Nanobody recognition of a Copia-like N-terminal domain protein

The target was the retrotransposon Copia-like N-terminal domain-containing protein from Pentapetalae.

Target sequence: MVDSSSHSTTASPAPAVLHTENISSAYFLHHGDNPSSILVTQPLTGENYHTWSRSMMMALTTKNKVGFVNGTISPPSDSADPLFTAWNRCNSMILSWILNSISKEIASGIIYASSAFEMWHDLKESFSKRNGPRIFHLQQAISSLCQDSLSVSVYYTRLKALWDELQN

Starting nanobody, numbered sequentially along the chain: QVKLQQSGGGLVQPGGSLRLSCAASESIRYAIDVGWYRQAPGNQRELVATIKRDGSIIYADSVKGRFTISRDNAKNTVYLQMNNLEPGDTAVYYCNLKRFYFGRGVLDYWGQGTQVTVSS

The two are predicted to dock like this:
């Protein structure tokens, strides 16, 4: 058959077939992998981001799941691709692991992240800087205020108080 | 619903340059892919260039060395710099963004299209 570029595998080191049954695969989930697991027993509370993130990264490295949080493992573009289900099972598992290892206060602000990559990035942006925990809590309070059904005057007064605190 | 607004394009002589822009109504920071496709009359829409989430870039063979794709996450904008344009580059150019949403899967968003015409 004459060469057909539509059948070539060209973009990655392996064309490929990532096997959910292959122990070396990032998509492999061991029998002990459980969405209820707590991978870091000292939860993220804002003041301990560097310690927490190091511990979580070590746990994810052990489970061969770092690629899901650093962006090197992305979902297939086609949701009908069999690998999409495998990707999303791992993504969902890691989302649960992160949520189980952060305080409930912080979890409420990030629970709607769609992927482990997004959740990891949001936590890093919010808490890796010196003033990050305070800014995160203020932004969360402002967002919650905007979702309430308050009178215009009460809404404005509360919003201004939060905004003024954020500026200090 | 992400909206993609394109600009740039137009008529240019062979050897000329154009820069296409595509501004998204939402953050492009978490996109799986952002890129550019083109469609000439009578042809299928074809990939021109794409930036993947890990930062790697793929170009069609026909544009390598002449076109440069870039993104500015702060402005939610994707660019295509097109140099040394040839008549074969004449097409409608579309920007594309792919994003995963939990529960909804991978969604495709397309710009409105912008005409690029290369003629003497």
């Amino acid at each position: 058959m004459v060469d057909s570029s539509s059948h070539s595998t060209t973009a990655s080191p392996a064309p490929a077939v990532l096997h959910t049954e292959n122990i070396s695969s990032a998509y492999f989930l061991h029998h002990g992998d459980n969405p209820s697991s707590i991978l870091v027993t000292q939860p993220l509370t804002g003041e301990n981001y560097h310690t927490w993130s190091r511990s979580m990264m070590m746990a994810l490295t052990t489970k061969n799941k770092v690629g899901f949080v650093n962006g090197t493992i992305s979902p297939p573009s086609d949701s009908a691709d069999p690998l999409f289900t495998a990707w999303n099972r791992c993504n969902s598992m890691i989302l649960s692991w992160i949520l189980n290892s952060i305080s409930k206060e912080i979890a409420s602000g990030i629970i709607y992240a769609s992927s482990a990559f997004e959740m990891w990035h949001d936590l890093k942006e919010s808490f890796s800087k010196r003033n990050g925990p305070r800014i995160f809590h203020l932004q969360q309070a402002i967002s919650s205020l905007c979702q309430d059904s308050l009178s215009v005057s009460v809404y404005y007064t509360r919003l201004k108080a939060l905004w003024d605190e954020l500026q200090n | 619903q992400v909206k993609l607004q394109q600009s740039g394009g137009g008529l240019v002589q062979p050897g000329g340059s154009l820069r296409l822009s595509c501004a998204a109504s939402e953050s492009i920071r978490y996109a799986i892919d952002v890129g550019w496709y083109r469609q000439a009359p009578g042809n299928q829409r074809e990939l021109v260039a794409t930036i993947k989430r890990d930062g790697s870039i793929i170009y069609a063979d026909s544009v390598k060395g002449r076109f440069t794709i870039s993104r500015d996450n702060a402005k939610n904008t994707v660019y295509l710099q097109m140099n040394n344009l040839e008549p074969g580059d004449t097409a409608v150019y579309y920007c594309n963004l792919k994003r995963f949403y939990f529960g909804r899967g991978v969604l495709d968003y397309w710009g409105q299209g912008t005409q690029v015409t290369v003629s003497s």

Every structure and binding outcome described here was computed, and none was measured.

Variant 1. The change I32→V shortened a binder CDR1 residue that rested against target P75. The variant was predicted to preserve affinity, and the starting design remained the incumbent, the best design so far. Valine still reached P75, which suggested that the extra carbon of isoleucine added little.

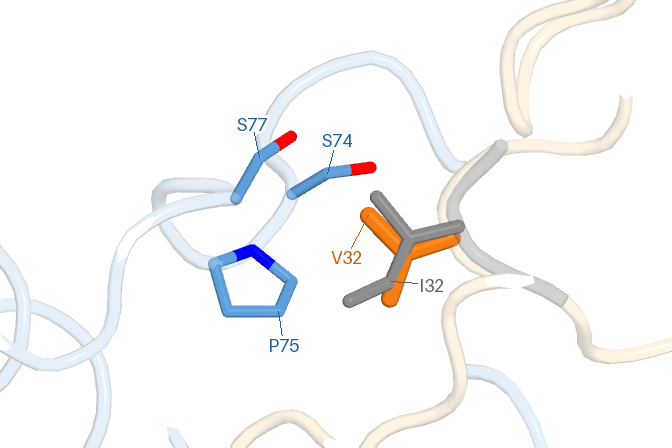
I32→V beside target S74, P75 and S77, with the old side chain in gray, the new one in orange and target residues in blue. Here and below, any dashes link polar atoms that lie close in one sampled model; the discussion ignores those that don't recur across predictions.

Variant 2. V34→I/R99→H altered a binder residue with no steady target contact and a CDR3 arginine that formed a salt bridge with target E118. Predicted affinity increased, and this variant became the incumbent. I34 made no steady contact either, and H99 only grazed E118. Elsewhere, binder Y30, D54 and F100 gained packing against target D122, G71 and S115 respectively, while target H121 lost its contact with binder R29 and its hydrogen bond to Y30. The benefit may have come from this resettling, but neither change was tested alone.

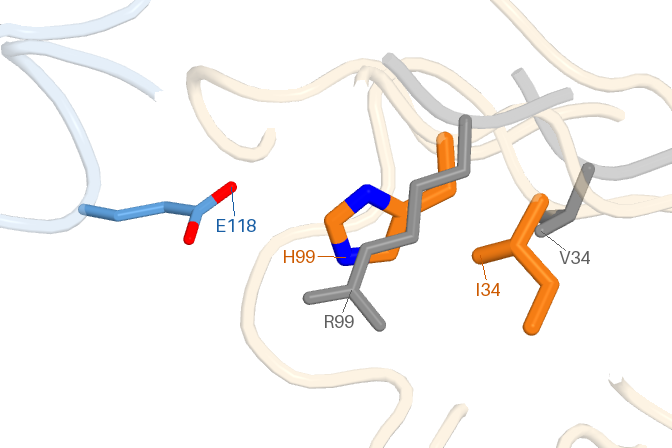
V34→I/R99→H, shown with target E118.

Variant 3. G105→H put a ring on a CDR3 glycine that lay at the edge of contact with target F84. The computed outcome was a large loss of binding. No reliable binding pose emerged. The loop may have needed the small size or backbone freedom of glycine.

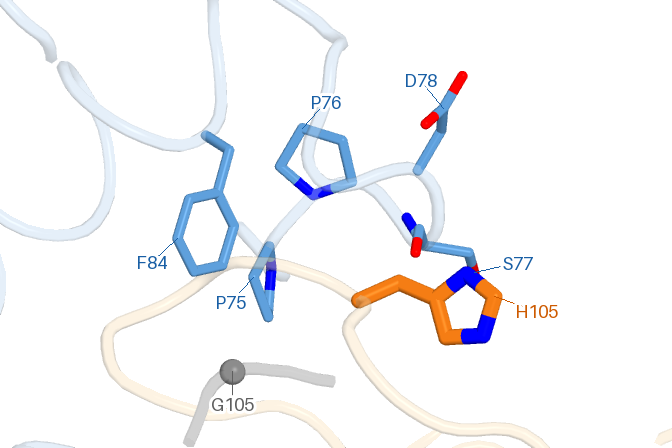
G105→H laid onto the earlier design's pose, near target P75 to D78 and F84.

Variant 4. Y101→F/G105→D changed two CDR3 residues that only brushed target S114 and F84, respectively. The pair was predicted to lower affinity sharply. The binder could not be placed with confidence. Aspartate may have restricted the loop or brought an unwelcome charge near target D78, although the lost tyrosine hydroxyl could also have mattered.

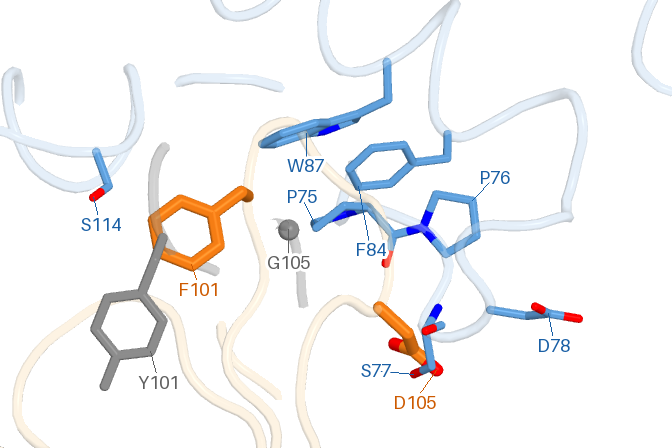
Y101→F/G105→D laid onto the earlier design's pose, with target P75 to D78, F84, W87 and S114.

Variant 5. I32→N/F100→L replaced binder I32, which touched target P75, and CDR3 F100, which sat among target P75, F84, W87, N88, S114 and S115. Relative to the incumbent, modelled affinity fell steeply. The pose was too uncertain for contacts to be assigned. A polar amide beside proline and the removal of an aromatic ring could each have weakened the nonpolar packing.

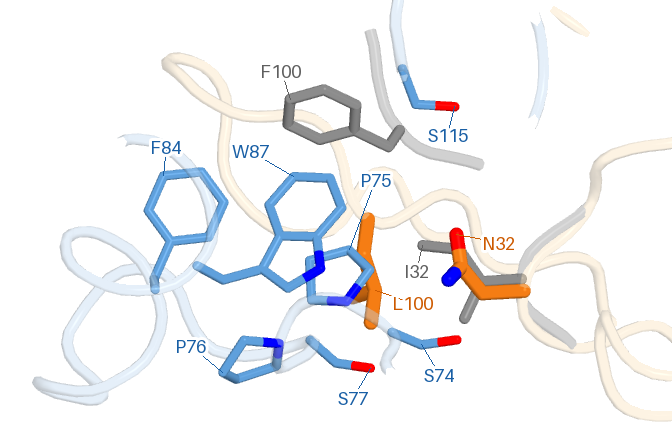
I32→N/F100→L laid onto the earlier design's pose, among target residues including P75, F84 and W87.

Variant 6. In Y30→I/R53→H, the original CDR1 tyrosine lay along target F117, E118, H121 and D122 and was hydrogen-bonded to D122, while the CDR2 arginine met target G71 and F117. The result was a predicted loss of binding. I30 retained three neighbours but lost D122, and H53 kept both of its neighbours and added a hydrogen bond to target S74. The missing link to D122 was a plausible cause, though the two changes could not be separated.

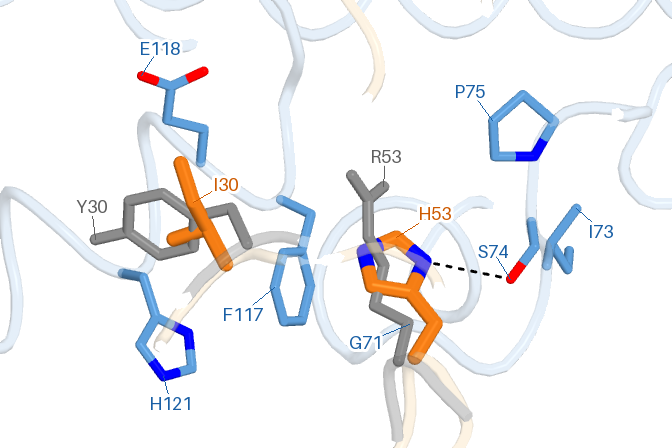
Y30→I/R53→H, with target residues including G71, S74, F117, E118 and H121.

Variant 7. F100→W enlarged the binder ring lodged among target P75, F84, W87, N88, S114 and S115. The variant was modelled as strongly affinity-lowering. It gave no dependable pose, so a poorer fit of the larger indole could only be inferred.

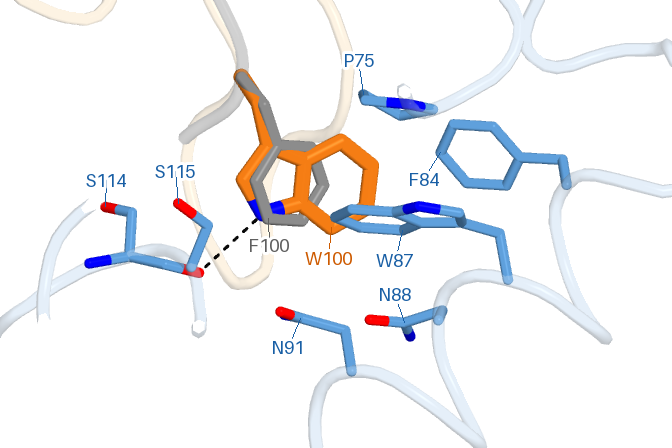
F100→W among target P75, F84, W87, N88, N91, S114 and S115.

Variant 8. Y30→S removed the binder ring that spanned target F117, E118, H121 and D122 and carried a hydroxyl to D122. Predicted affinity decreased. Serine touched only F117 and E118, and binder D54 and F100 lost their contacts with target G71 and S115. Binder R29 returned to H121 and H99 formed a hydrogen bond with E118, but these did not compensate. Tyrosine apparently supplied both the surface to cover this target helix and the length to reach D122.

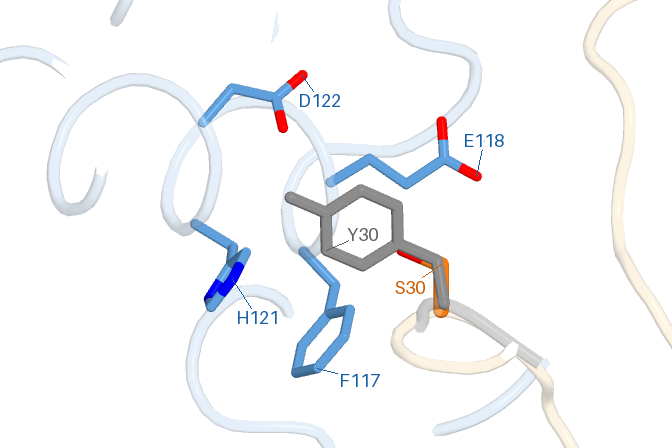
Y30→S beside target F117, E118, H121 and D122.

Variant 9. R53→M exchanged the binder arginine lying against target G71 and F117 for a flexible, uncharged side chain. The computed outcome was a gain in binding, and the new incumbent carried V34→I/R53→M/R99→H. Methionine kept both contacts and added target S74. Arginine had formed no salt bridge here, so methionine probably provided the packing without the cost of partly burying a charge.

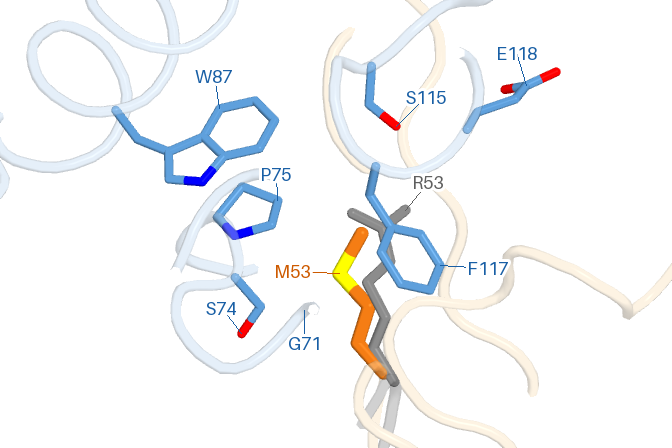
R53→M, with target residues including G71, S74 and F117.

Variant 10. D33→E lengthened an acidic CDR1 residue that had no lasting contact with the target. The change was predicted to preserve affinity and was not carried forward. Glutamate also found no partner on the target, consistent with the lack of effect.

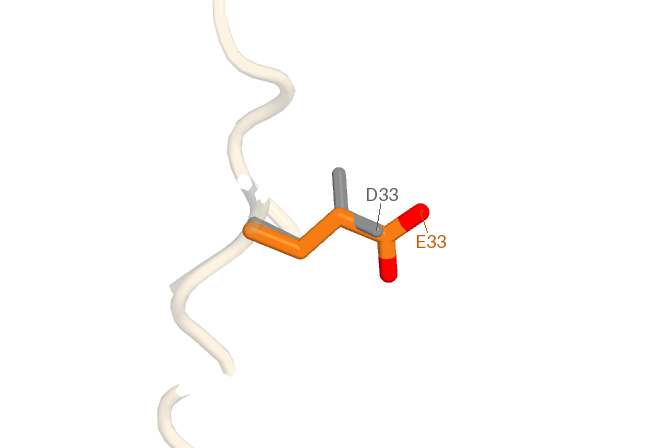
D33→E, with no target residue close enough to be drawn.

Variant 11. Y30→K/F100→W replaced two binder aromatics, the tyrosine on target F117, E118, H121 and D122 and the phenylalanine in the site around target F84 and W87. Modelled affinity dropped far below that of the incumbent. K30 formed salt bridges with E118 and D122 but gave up F117 and H121. W100 kept the phenylalanine's neighbours and hydrogen-bonded to the backbone of target S114, while binder F102 lost its own backbone hydrogen bond to S114 and its contact with target L95. The new polar interactions seemed a poor exchange for those lost.

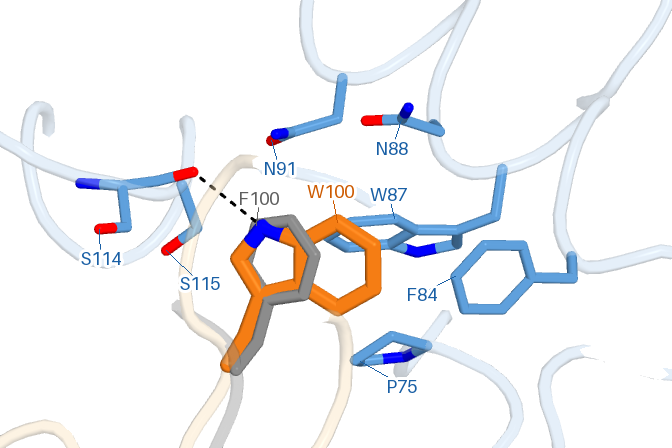
The F100→W change of this pair, among target residues including F84, W87 and S114.

Variant 12. I32→V/H99→R trimmed the binder residue on target P75 and restored arginine where histidine had skimmed target E118. The predicted outcome was no real change in binding, and the incumbent stood. V32 still met P75, but R99 did not recover its salt bridge. Histidine thus appeared dispensable, a hint that V34→I had contributed to the earlier gain, although no direct contact explained how.

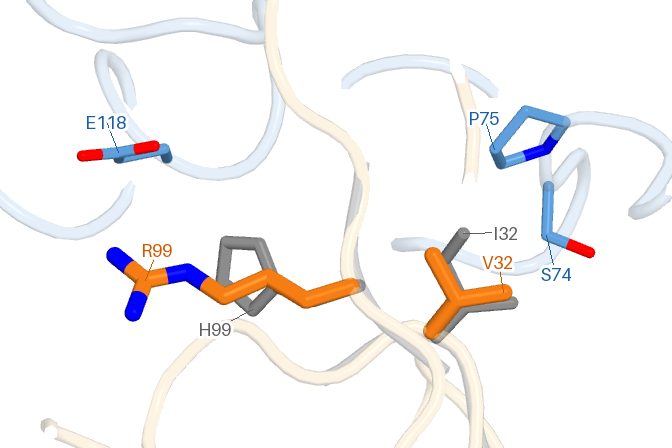
I32→V/H99→R, with target S74, P75 and E118.

Variant 13. M53→L/F100→I put branched aliphatic side chains in place of binder M53, which touched target G71, S74 and F117, and F100, which occupied the site around target F84 and W87. The variant was computed to be affinity-lowering. L53 lost S74, and I100 held only F84 and W87, letting go of target P75, N88, S114 and S115. The shorter side chains probably left both sites underfilled.

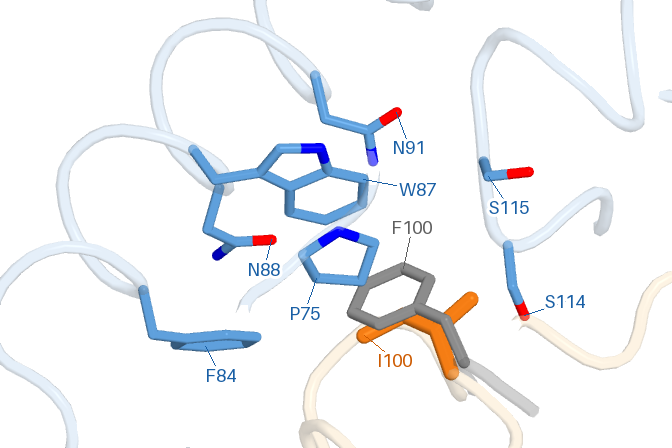
The F100→I change of this pair, among target residues including P75, F84 and W87.

Variant 14. M53→L/F100→M again replaced the binder methionine on target G71, S74 and F117, and exchanged the ring beside target F84 and W87 for an unbranched chain. Predicted affinity declined relative to the incumbent. L53 again lost S74, while M100 reached target P75, F84, W87 and S114 but missed N88 and S115. A flexible chain may have been an incomplete substitute for a flat ring, though L53 could have shared the responsibility.

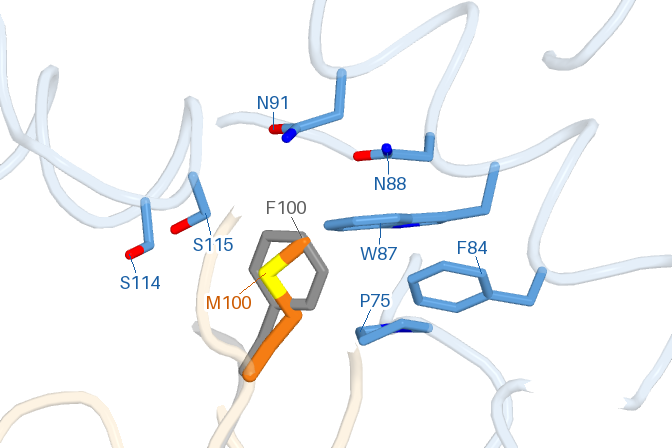
The F100→M change of this pair, among target residues including P75, F84, W87 and S114.

Variant 15. F100→W was tried alone on the incumbent that now carried M53, replacing the ring that contacted target P75, F84, W87, N88, S114 and S115. The modelled outcome was a loss of binding. This time a pose was obtained, in which tryptophan gained a hydrogen bond to the S114 backbone and lost contact with S115. Together with variant 7, this suggested that the shape of the ring mattered more than an added hydrogen bond.

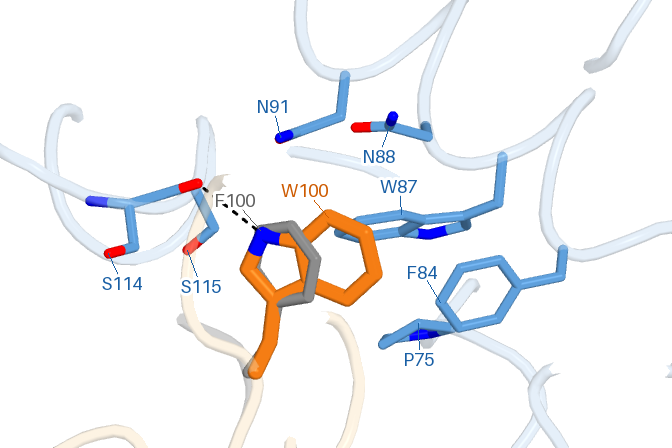
F100→W, with target P75, F84, W87, N88, N91, S114 and S115.

Variant 16. G105→Y placed a large aromatic group on the binder glycine that lightly touched target S79 and F84. The change was predicted to lower affinity. Tyrosine packed against both residues, but binder F100 lost contact with target N88. A side chain here probably disturbed the seating of CDR3, which would also fit the results with histidine and aspartate.

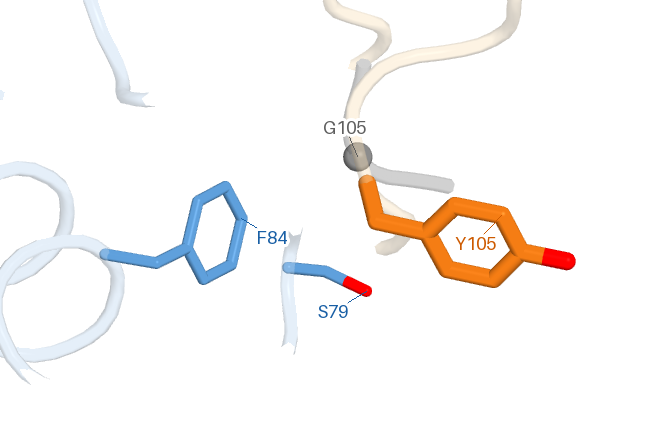
G105→Y beside target S79 and F84.

The best design overall was variant 9, which carried V34→I/R53→M/R99→H. Its interface was modelled with confidence, and it was predicted to bind far better than the starting nanobody.

Final sequence: QVKLQQSGGGLVQPGGSLRLSCAASESIRYAIDIGWYRQAPGNQRELVATIKMDGSIIYADSVKGRFTISRDNAKNTVYLQMNNLEPGDTAVYYCNLKHFYFGRGVLDYWGQGTQVTVSS

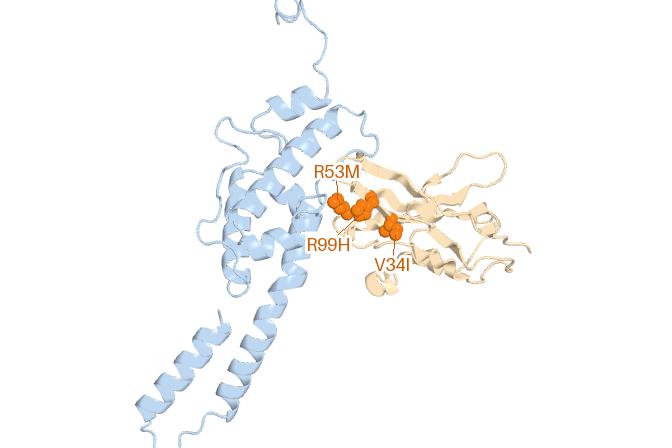
The whole final complex, with the target in pale blue, the binder in pale orange and the side chains that differ from the start as orange spheres.

The predictions favored a binder with closely fitted side chains at three positions: phenylalanine at 100 in the site around target P75, F84 and W87, tyrosine at 30 covering target F117, E118 and H121 and bonding to D122, and a long, uncharged methionine at 53 against target G71, S74 and F117. Glycine was preferred at binder position 105, in a loop whose F102 and V106 made backbone hydrogen bonds to target S114 and S79. Isoleucine or valine served at binder position 32, positions 33 and 99 tolerated the alternatives tried, and I34 was retained without its role being established. The predictions disfavored variants that enlarged or removed the ring at 100, replaced the tyrosine at 30 or added a side chain at 105, even when they gained hydrogen bonds, salt bridges or local packing.